The target is a glutathione S-transferase domain protein from Actinomycetes, and the binder is a nanobody, a single antibody domain that reaches its target mainly through three loops, CDR1 to CDR3. Residues are numbered sequentially along each chain shown, not by an antibody scheme.

Target sequence: MIFHLAFVADWDAAQAPGEYTVSTRGASLADVGFIHCSTAEQWRGVRERFYADVLAADLVLLSIDPTGLDVRHEPPAPGAEELFPHLYGPLPVSAVTGTAPVE

Starting binder sequence: QVQLQESGGGLVQPGGSLRLSCIASGRISYSYIIGWFRQVPGKERTFVSGILWAVGETYYVNSVKGRFTISRDRAKNTVYLQMNSLKPEDTAVYYCAASIYGSPKAYWGQGTQVTVSS

Predicted starting complex, target first:
Amino acid sequence: MIFHLAFVADWDAAQAPGEYTVSTRGASLADVGFIHCSTAEQWRGVRERFYADVLAADLVLLSIDPTGLDVRHEPPAPGAEELFPHLYGPLPVSAVTGTAPVE
Amino acid sequence: QVQLQESGGGLVQPGGSLRLSCIASGRISYSYIIGWFRQVPGKERTFVSGILWAVGETYYVNSVKGRFTISRDRAKNTVYLQMNSLKPEDTAVYYCAASIYGSPKAYWGQGTQVTVSS
């Protein structure tokens, strides 16, 4: 199970096409080449470091079943040692097994 | 787009100190990570130190911990690298780099030479 912090508006927009294509805030799958995801242990730290200025009501936590998806564990930036799951390709809405409020 | 301009390199004796500066121009967003890499001729650039622009959390390669200190001044759009107790193996071209968290894309400065020799 891997996780992704999504803006509510981006998750809502993904429903009709059936695919979610945002990587991190301000960057698309097309811009980056993958969707940046987190383990259960990582996502709160991502929120605290990179989303602290975003209202909790504007975010939703996606739970993702990685079975059949191209997920690679890689550094999030040059020189970083901690590995994060990166999804190479669009996230099918059907792969999202749950959503949770962020608090 | 971010443009980066380094300064502060030079020649020092072993045990000496230098302070590098990196002035960023352009828009720096909450998600930026800014830091320093160094390159010895014939080798690839290697990570030295980084700072999370918004929250100020710092990172260092093990070989420089306790000797180098990274800091930033958000009002001046500037990142500093204070290098103390310099050794001949610290000799390299030092590059400022800026990237958005979760992206492989980075913006690079022109580099500044640091030479540590007696």
């Amino acid at each position: 199970m891997i996780f992704h912090l999504a803006f509510v508006a981006d998750w809502d927009a993904a429903q009709a096409p059936g695919e979610y294509t945002v990587s991190t805030r301000g960057a698309s799958l097309a811009d980056v080449g993958f969707i940046h995801c987190s383990t259960a242990e990582q996502w709160r730290g991502v929120r605290e470091r990179f989303y602290a200025d975003v209202l909790a009501a504007d975010l939703v936590l996606l739970s993702i079943d990685p079975t059949g998806l191209d997920v690679r564990h890689e550094p999030p930036a040059p020189g970083a040692e901690e590995l994060f799951p990166h999804l190479y390709g669009p996230l099918p809405v059907s792969a999202v097994t749950g959503t949770a409020p962020v608090e | 787009q971010v443009q980066l301009q380094e300064s502060g390199g030079g020649l020092v004796q072993p045990g000496g100190s230098l302070r590098l500066s990196c002035i960023a121009s352009g828009r720096i967003s909450y998600s930026y990570i800014i830091g320093w890499f160094r390159q010895v001729p014939g080798k690839e650039r290697t990570f030295v130190s980084g700072i999370l622009w918004a929250v100020g959390e710092t990172y260092y390669v093990n070989s420089v911990k306790g000797r180098f200190t990274i800091s930033r001044d958000r009002a001046k759009n500037t990142v500093y690298l204070q290098m103390n107790s310099l050794k001949p193996e610290d000799t390299a071209v030092y590059y400022c780099a800026a990237s958005i968290y979760g992206s492989p894309k980075a913006y690079w400065g022109q580099g500044t030479q640091v030479t540590v020799s007696s």

The site poses a mixed chemical problem. The target offers aromatic and aliphatic surface (F34, F50, F84, V32, V46) beside a proline-rich loop (P75 to G79), but charge lies close by, with R25 and R49 positive and D31, E48 and D53 negative. A binder must therefore bury greasy surface without stranding charge or crowding the loop. In the starting design, binder residues Y30, I33 and L52 lay against target F50, and E57 formed a salt bridge with target R49. In CDR3, Y101 reached into the pocket around H36, V46, F50 and P76, G102 paired backbone to backbone with P76, and P104 lay on F34. F37, from the framework, touched P78.

Structures and binding effects alike were computed, the latter from how a structure prediction model scored each interface; nothing was measured. Each replacement was made in the best design so far, which at the outset was the starting design.

### Trial 1: S31→I

With S31→I installed, the binder was predicted to prove far inferior to the best design so far, which was left unchanged. S31, in CDR1, had made only slight contact with target R25 and F50. With isoleucine there, the model no longer settled on a dependable placement for the binder, so no new contacts can be read. A plausible reason is that a bulkier, nonpolar side chain suited the neighborhood of charged R25 poorly.

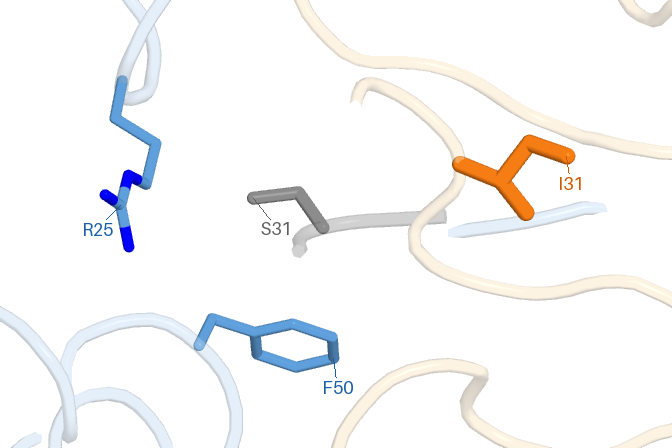
Binder S31→I, laid onto the earlier design's pose, near target R25 and F50, with the old side chain in gray, the new one in orange and the target's residues in blue. The close-ups each come from a single predicted structure, whose polar contacts are dashed; some don't hold up in repeat predictions, and the text doesn't count them.

### Trial 2: Y30→S

When Y30→S was introduced into the best design so far, predicted binding to the target declined, and the replacement was not kept. The CDR1 tyrosine had rested on target F50 and D53. Serine is small and has no ring, so it probably could not cover the same surface. The model gave no reliable pose for the variant, which leaves the loss of contact inferred, not seen.

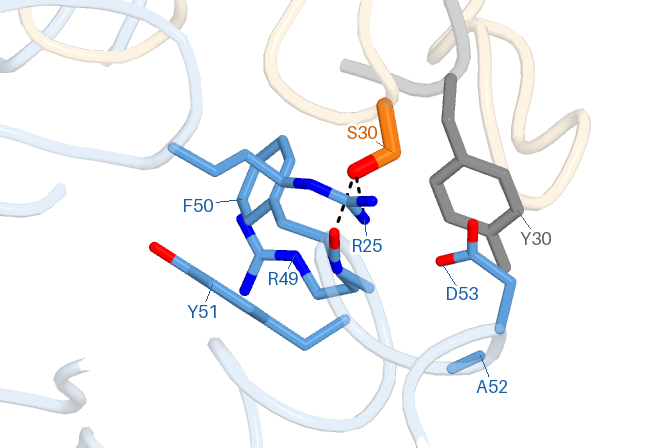
Binder Y30→S beside target residues R25, R49, F50, Y51, A52 and D53.

### Trial 3: L52→R

L52→R, applied to this binder, was predicted to yield a far looser binder of the target, and the best design so far stood. L52, in CDR2, had lain across target R49 and F50. Arginine put a positive charge where the target already carried one at R49, and repulsion between the two is a likely contributor. No trustworthy arrangement of the complex emerged to test that reading.

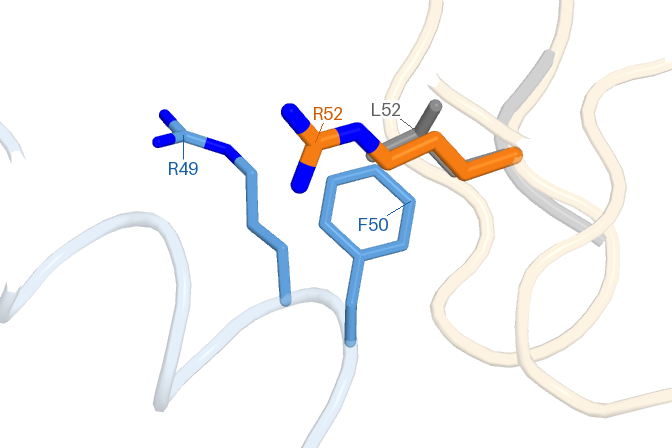
Binder L52→R, laid onto the earlier design's pose, near target R49 and F50.

### Trial 4: Y30→L

The variant Y30→L was predicted to be destabilizing for binding, and it was set aside. The tyrosine it replaced had covered target F50 and D53. Leucine is nonpolar and fairly large, yet it did not substitute adequately in the prediction. That suggests greasiness alone was not enough here, and that the aromatic ring or its polar hydroxyl mattered. The variant's own contacts could not be assigned with confidence.

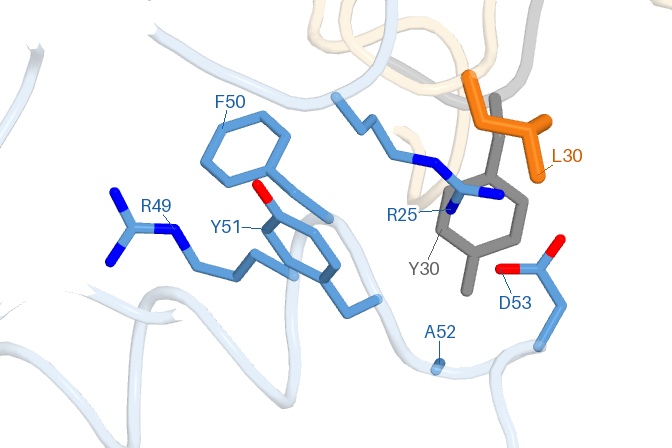
Binder Y30→L beside target residues R25, R49, F50, Y51, A52 and D53.

### Trial 5: Y30→N

With Y30→N installed, the binder was predicted to prove inferior to the best design so far, which again went forward unchanged. Asparagine kept some polarity at this CDR1 position but gave up the ring that had lain on target F50 and D53. Polarity without aromatic surface was probably a poor exchange beside F50. As with serine and leucine, the predicted placement was too uncertain to show what the new side chain touched.

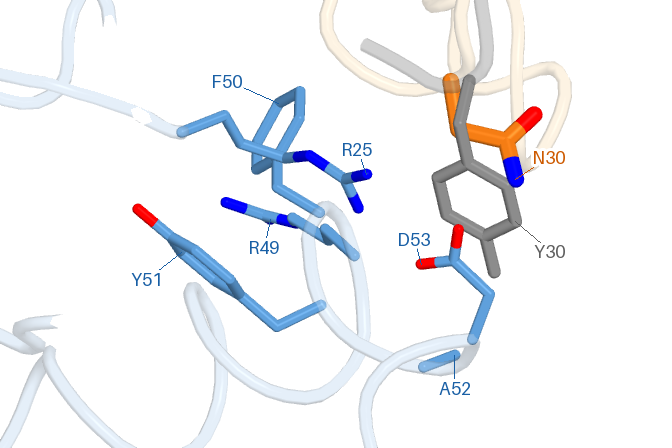
Binder Y30→N beside target residues R25, R49, F50, Y51, A52 and D53.

### Trial 6: Y101→Q

When Y101→Q was introduced into the best design so far, predicted binding to the target declined sharply, and the replacement was dropped. Y101, in CDR3, had sat among target H36, V46, F50 and P76, a largely nonpolar and aromatic setting. Glutamine is polar and has no ring, so it likely paid a cost for burial there without recovering the lost contact. The model reached no firm binding mode for it.

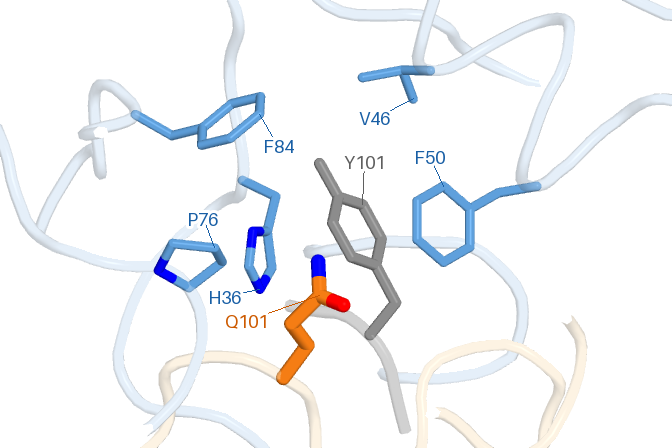
Binder Y101→Q among target residues H36, V46, F50, P76 and F84.

### Trial 7: E57→Y

E57→Y, applied to this binder, was predicted to yield a far looser binder of the target, and the best design so far was retained. E57, in CDR2, had paired its negative charge with the positive charge of target R49. Tyrosine is neutral and cannot form that salt bridge, which is the simplest explanation for the decline. Its predicted position was not secure enough to show any compensating contact.

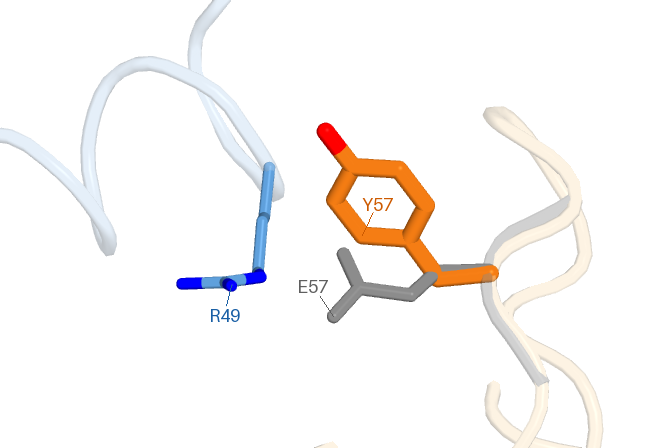
Binder E57→Y, laid onto the earlier design's pose, near target R49.

### Trial 8: Y101→F

The variant Y101→F was predicted to be stabilizing for binding, and it became the best design so far. Phenylalanine kept the tyrosine's contacts with target H36, V46, F50 and P76 and added one with F84. Elsewhere, binder V55 came to rest on target R49. The two side chains differ only by a hydroxyl group, so a likely reason is that the pocket favored a wholly nonpolar ring over one carrying a polar group.

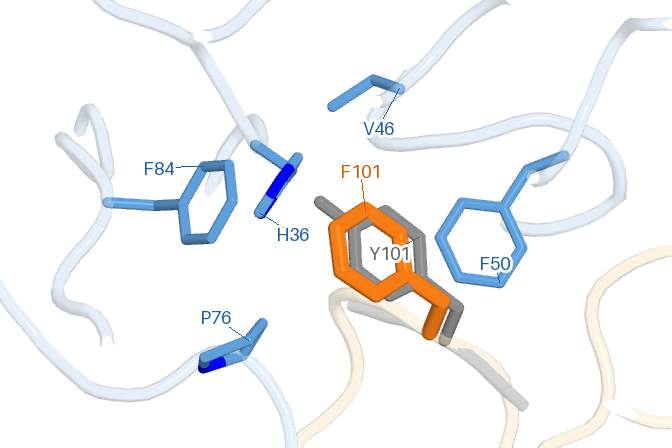
Binder Y101→F among target residues H36, V46, F50, P76 and F84.

### Trial 9: G102→F

With G102→F installed, the binder was predicted to prove far inferior to the best design so far, which kept F101 and went forward as it was. G102 had no side chain and met target P76 through a hydrogen bond between the two backbones. A large aromatic side chain probably did not fit where the chains ran so close. The prediction offered no settled pose in which to check whether the hydrogen bond survived.

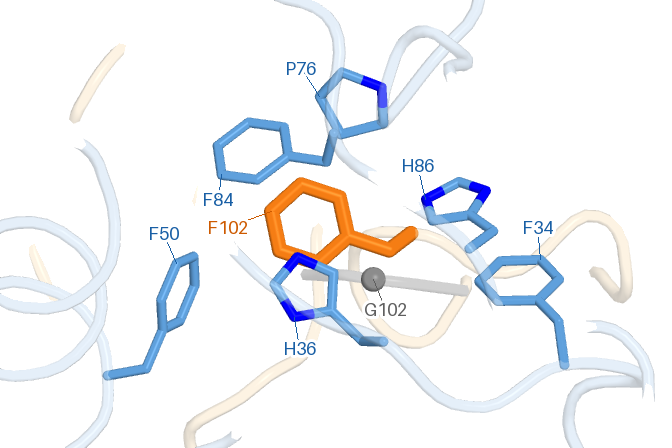
Binder G102→F near target residues F34, H36, F50, P76, F84 and H86.

### Trial 10: S99→E

When S99→E was introduced into the best design so far, predicted binding to the target declined sharply, and serine was restored. S99, at the start of CDR3, had only grazed target A77 and P78. Glutamate is longer and negatively charged, and neither of those target side chains offers it a partner, so an unpaid cost for burying charge is a reasonable inference. The complex was not placed with any confidence.

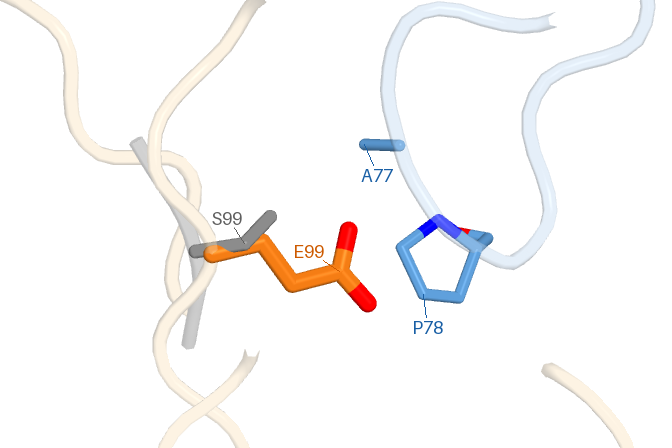
Binder S99→E near target residues A77 and P78.

### Trial 11: L52→W

L52→W, applied to this binder, was predicted to yield a far looser binder of the target, so leucine stayed. L52 had covered target R49 and F50 with a compact nonpolar side chain. Tryptophan is also largely nonpolar but much bigger, and its size is the likeliest source of trouble. The loss of a dependable pose means that a clash remains a supposition.

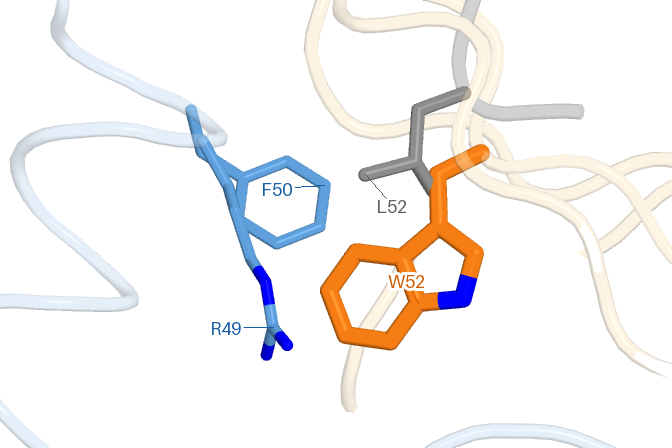
Binder L52→W near target residues R49 and F50.

### Trial 12: E57→M

The variant E57→M was predicted to be strongly destabilizing for binding, and the best design so far was left alone. Methionine is flexible and not far from glutamate in size, but it is uncharged. It could not maintain the salt bridge with target R49, and that loss probably accounts for much of the decline, as it may have for tyrosine. The model did not commit to a position for the altered binder.

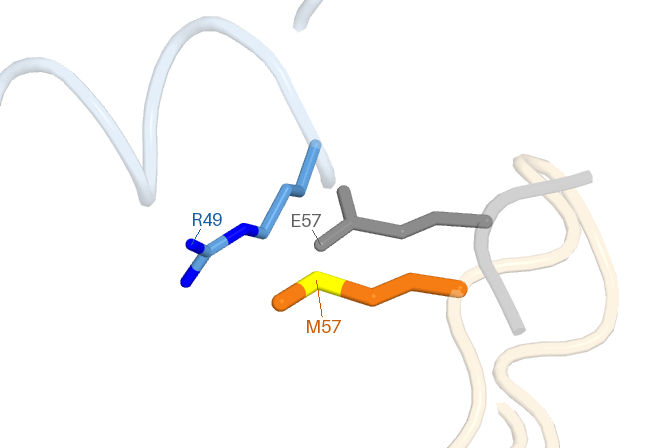
Binder E57→M near target R49.

### Trial 13: F101→T

With F101→T installed, the binder was predicted to prove far inferior to the best design so far, and phenylalanine was kept. F101 had filled the space among target H36, V46, F50, P76 and F84. Threonine is much smaller, partly polar and not aromatic, so it probably left that space poorly filled. No reliable contacts could be read from the variant.

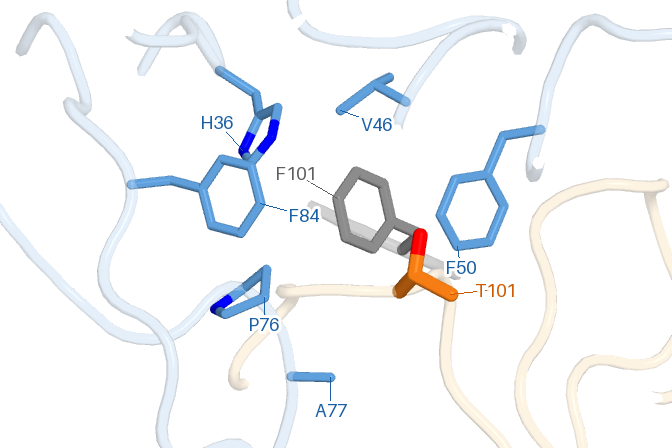
Binder F101→T, laid onto the earlier design's pose, among target residues H36, V46, F50, P76, A77 and F84.

### Trial 14: Y59→N

When Y59→N was introduced into the best design so far, predicted binding to the target improved markedly, and the replacement was carried forward beside F101. Y59, in CDR2, had made only marginal contact with target R49, and N59 made no steady contact at all. The changes appeared elsewhere: E57 now lay against R49 as well as pairing with it, and the backbone of F101 formed a hydrogen bond to target T24. Removing a bulky ring may have let neighboring residues settle, but the contacts do not fully explain so large a gain.

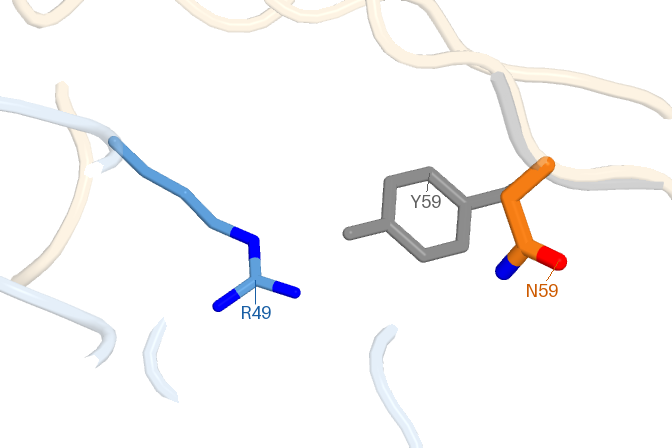
Binder Y59→N near target R49.

### Trial 15: G102→A

G102→A, applied to this binder, was predicted to yield a far looser binder of the target, and G102 was retained. Here the model did show contacts. A102 touched target H36, but the backbone hydrogen bond to P76 was gone. So were the one from F101 to T24 and the contact of F37 with G79. Even one added methyl group seems to have been too much at this position.

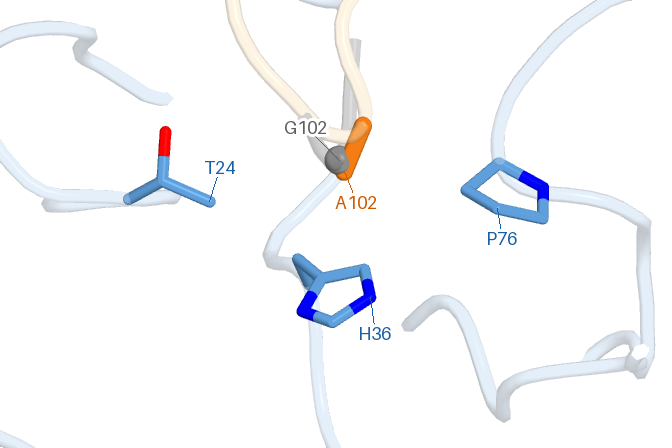
Binder G102→A near target residues T24, H36 and P76.

### Trial 16: S99→R

The variant S99→R was predicted to be strongly destabilizing for binding, and the best design so far continued unchanged. R99 made a fuller contact with target A77 than serine had, yet other contacts disappeared: F37 with G79, E57 against R49, and F101 with P76. A long, charged side chain probably disturbed the fit beside the proline-rich loop, costing more than its own contact returned.

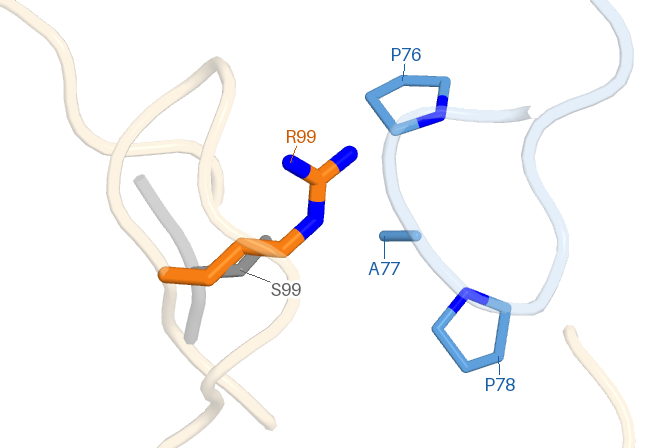
Binder S99→R near target residues P76, A77 and P78.

### Trial 17: V55→L

With V55→L installed, the binder was predicted to prove about equivalent to the best design so far, which kept its valine. V55, in CDR2, had lain against target R49, and L55 did the same. Both side chains are aliphatic and differ little in size, which probably explains why the exchange made no clear difference.

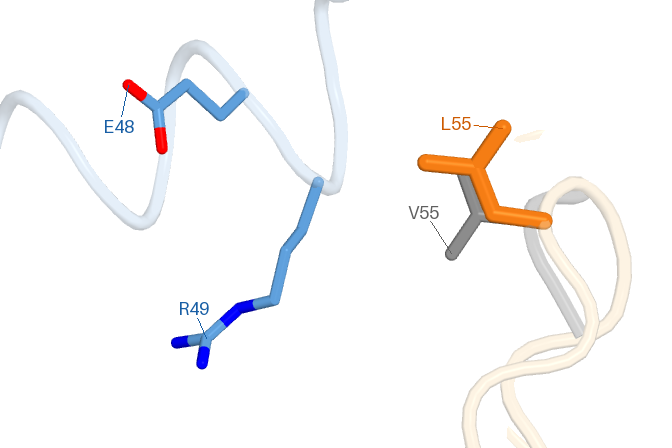
Binder V55→L near target residues E48 and R49.

### Trial 18: P104→G

When P104→G was introduced into the best design so far, predicted binding to the target improved, and the replacement was adopted. P104, in CDR3, had lain on target V32 and F34. G104 gave up that side-chain contact but formed a backbone-to-backbone hydrogen bond with P76. Nearby, K105 came to lie on V32 and A106 on P78. Glycine is more flexible than proline, which may have let this stretch of CDR3 follow the target more closely.

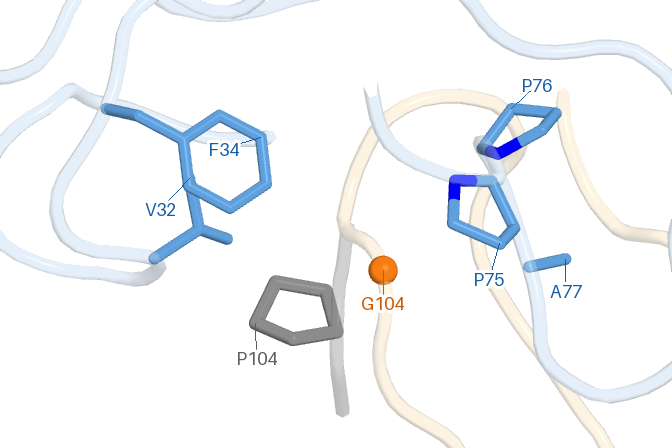
Binder P104→G near target residues V32, F34, P75, P76 and A77.

### The final design

The best design overall was the one reached in the last trial, carrying Y101→F, Y59→N and P104→G. It was predicted to bind far better than the starting design, with a confidently modelled interface.

Final binder sequence: QVQLQESGGGLVQPGGSLRLSCIASGRISYSYIIGWFRQVPGKERTFVSGILWAVGETNYVNSVKGRFTISRDRAKNTVYLQMNSLKPEDTAVYYCAASIFGSGKAYWGQGTQVTVSS

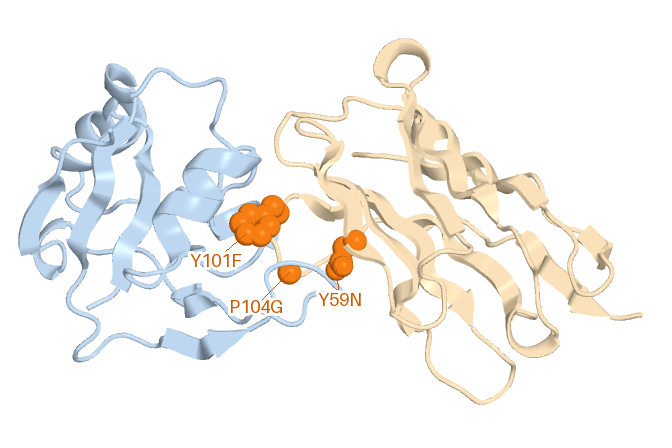
The whole final complex, with the target in pale blue, the binder in pale orange and the side chains that differ from the start as orange spheres.

### What this target wants from a binder

The predictions favor a nonpolar aromatic side chain at binder position 101, set among target H36, V46, F50, P76 and F84. Phenylalanine outranked tyrosine, while glutamine and threonine fared far worse. At position 30, tyrosine outranked serine, leucine and asparagine, so an aromatic residue looks best beside F50 and D53, although no other aromatic was tried.

Around target R49, they favor a negative charge at position 57, where both neutral replacements failed badly, and a medium-sized aliphatic residue at 52, where arginine and tryptophan did. Valine and leucine served about equally at 55. Asparagine was strongly preferred to tyrosine at 59, for reasons that remain partly unclear.

Along the proline-rich loop, backbone pairing with P76 appears central. Glycine was favored at 102 over both alanine and phenylalanine, and at 104 over proline. Small, uncharged serine was favored at 99 over either charged residue tried. Serine also suited position 31, where the final model showed its side chain hydrogen-bonding to the backbone of R25; isoleucine was the only alternative tested.

What to avoid, then, is bulk at 102, charge at 99, a positive charge at 52 facing R49, and polar or undersized side chains at 101. Many of the unfavorable variants had no dependable pose, so the reasons given for them are less certain than their rankings, and the rankings themselves are predictions.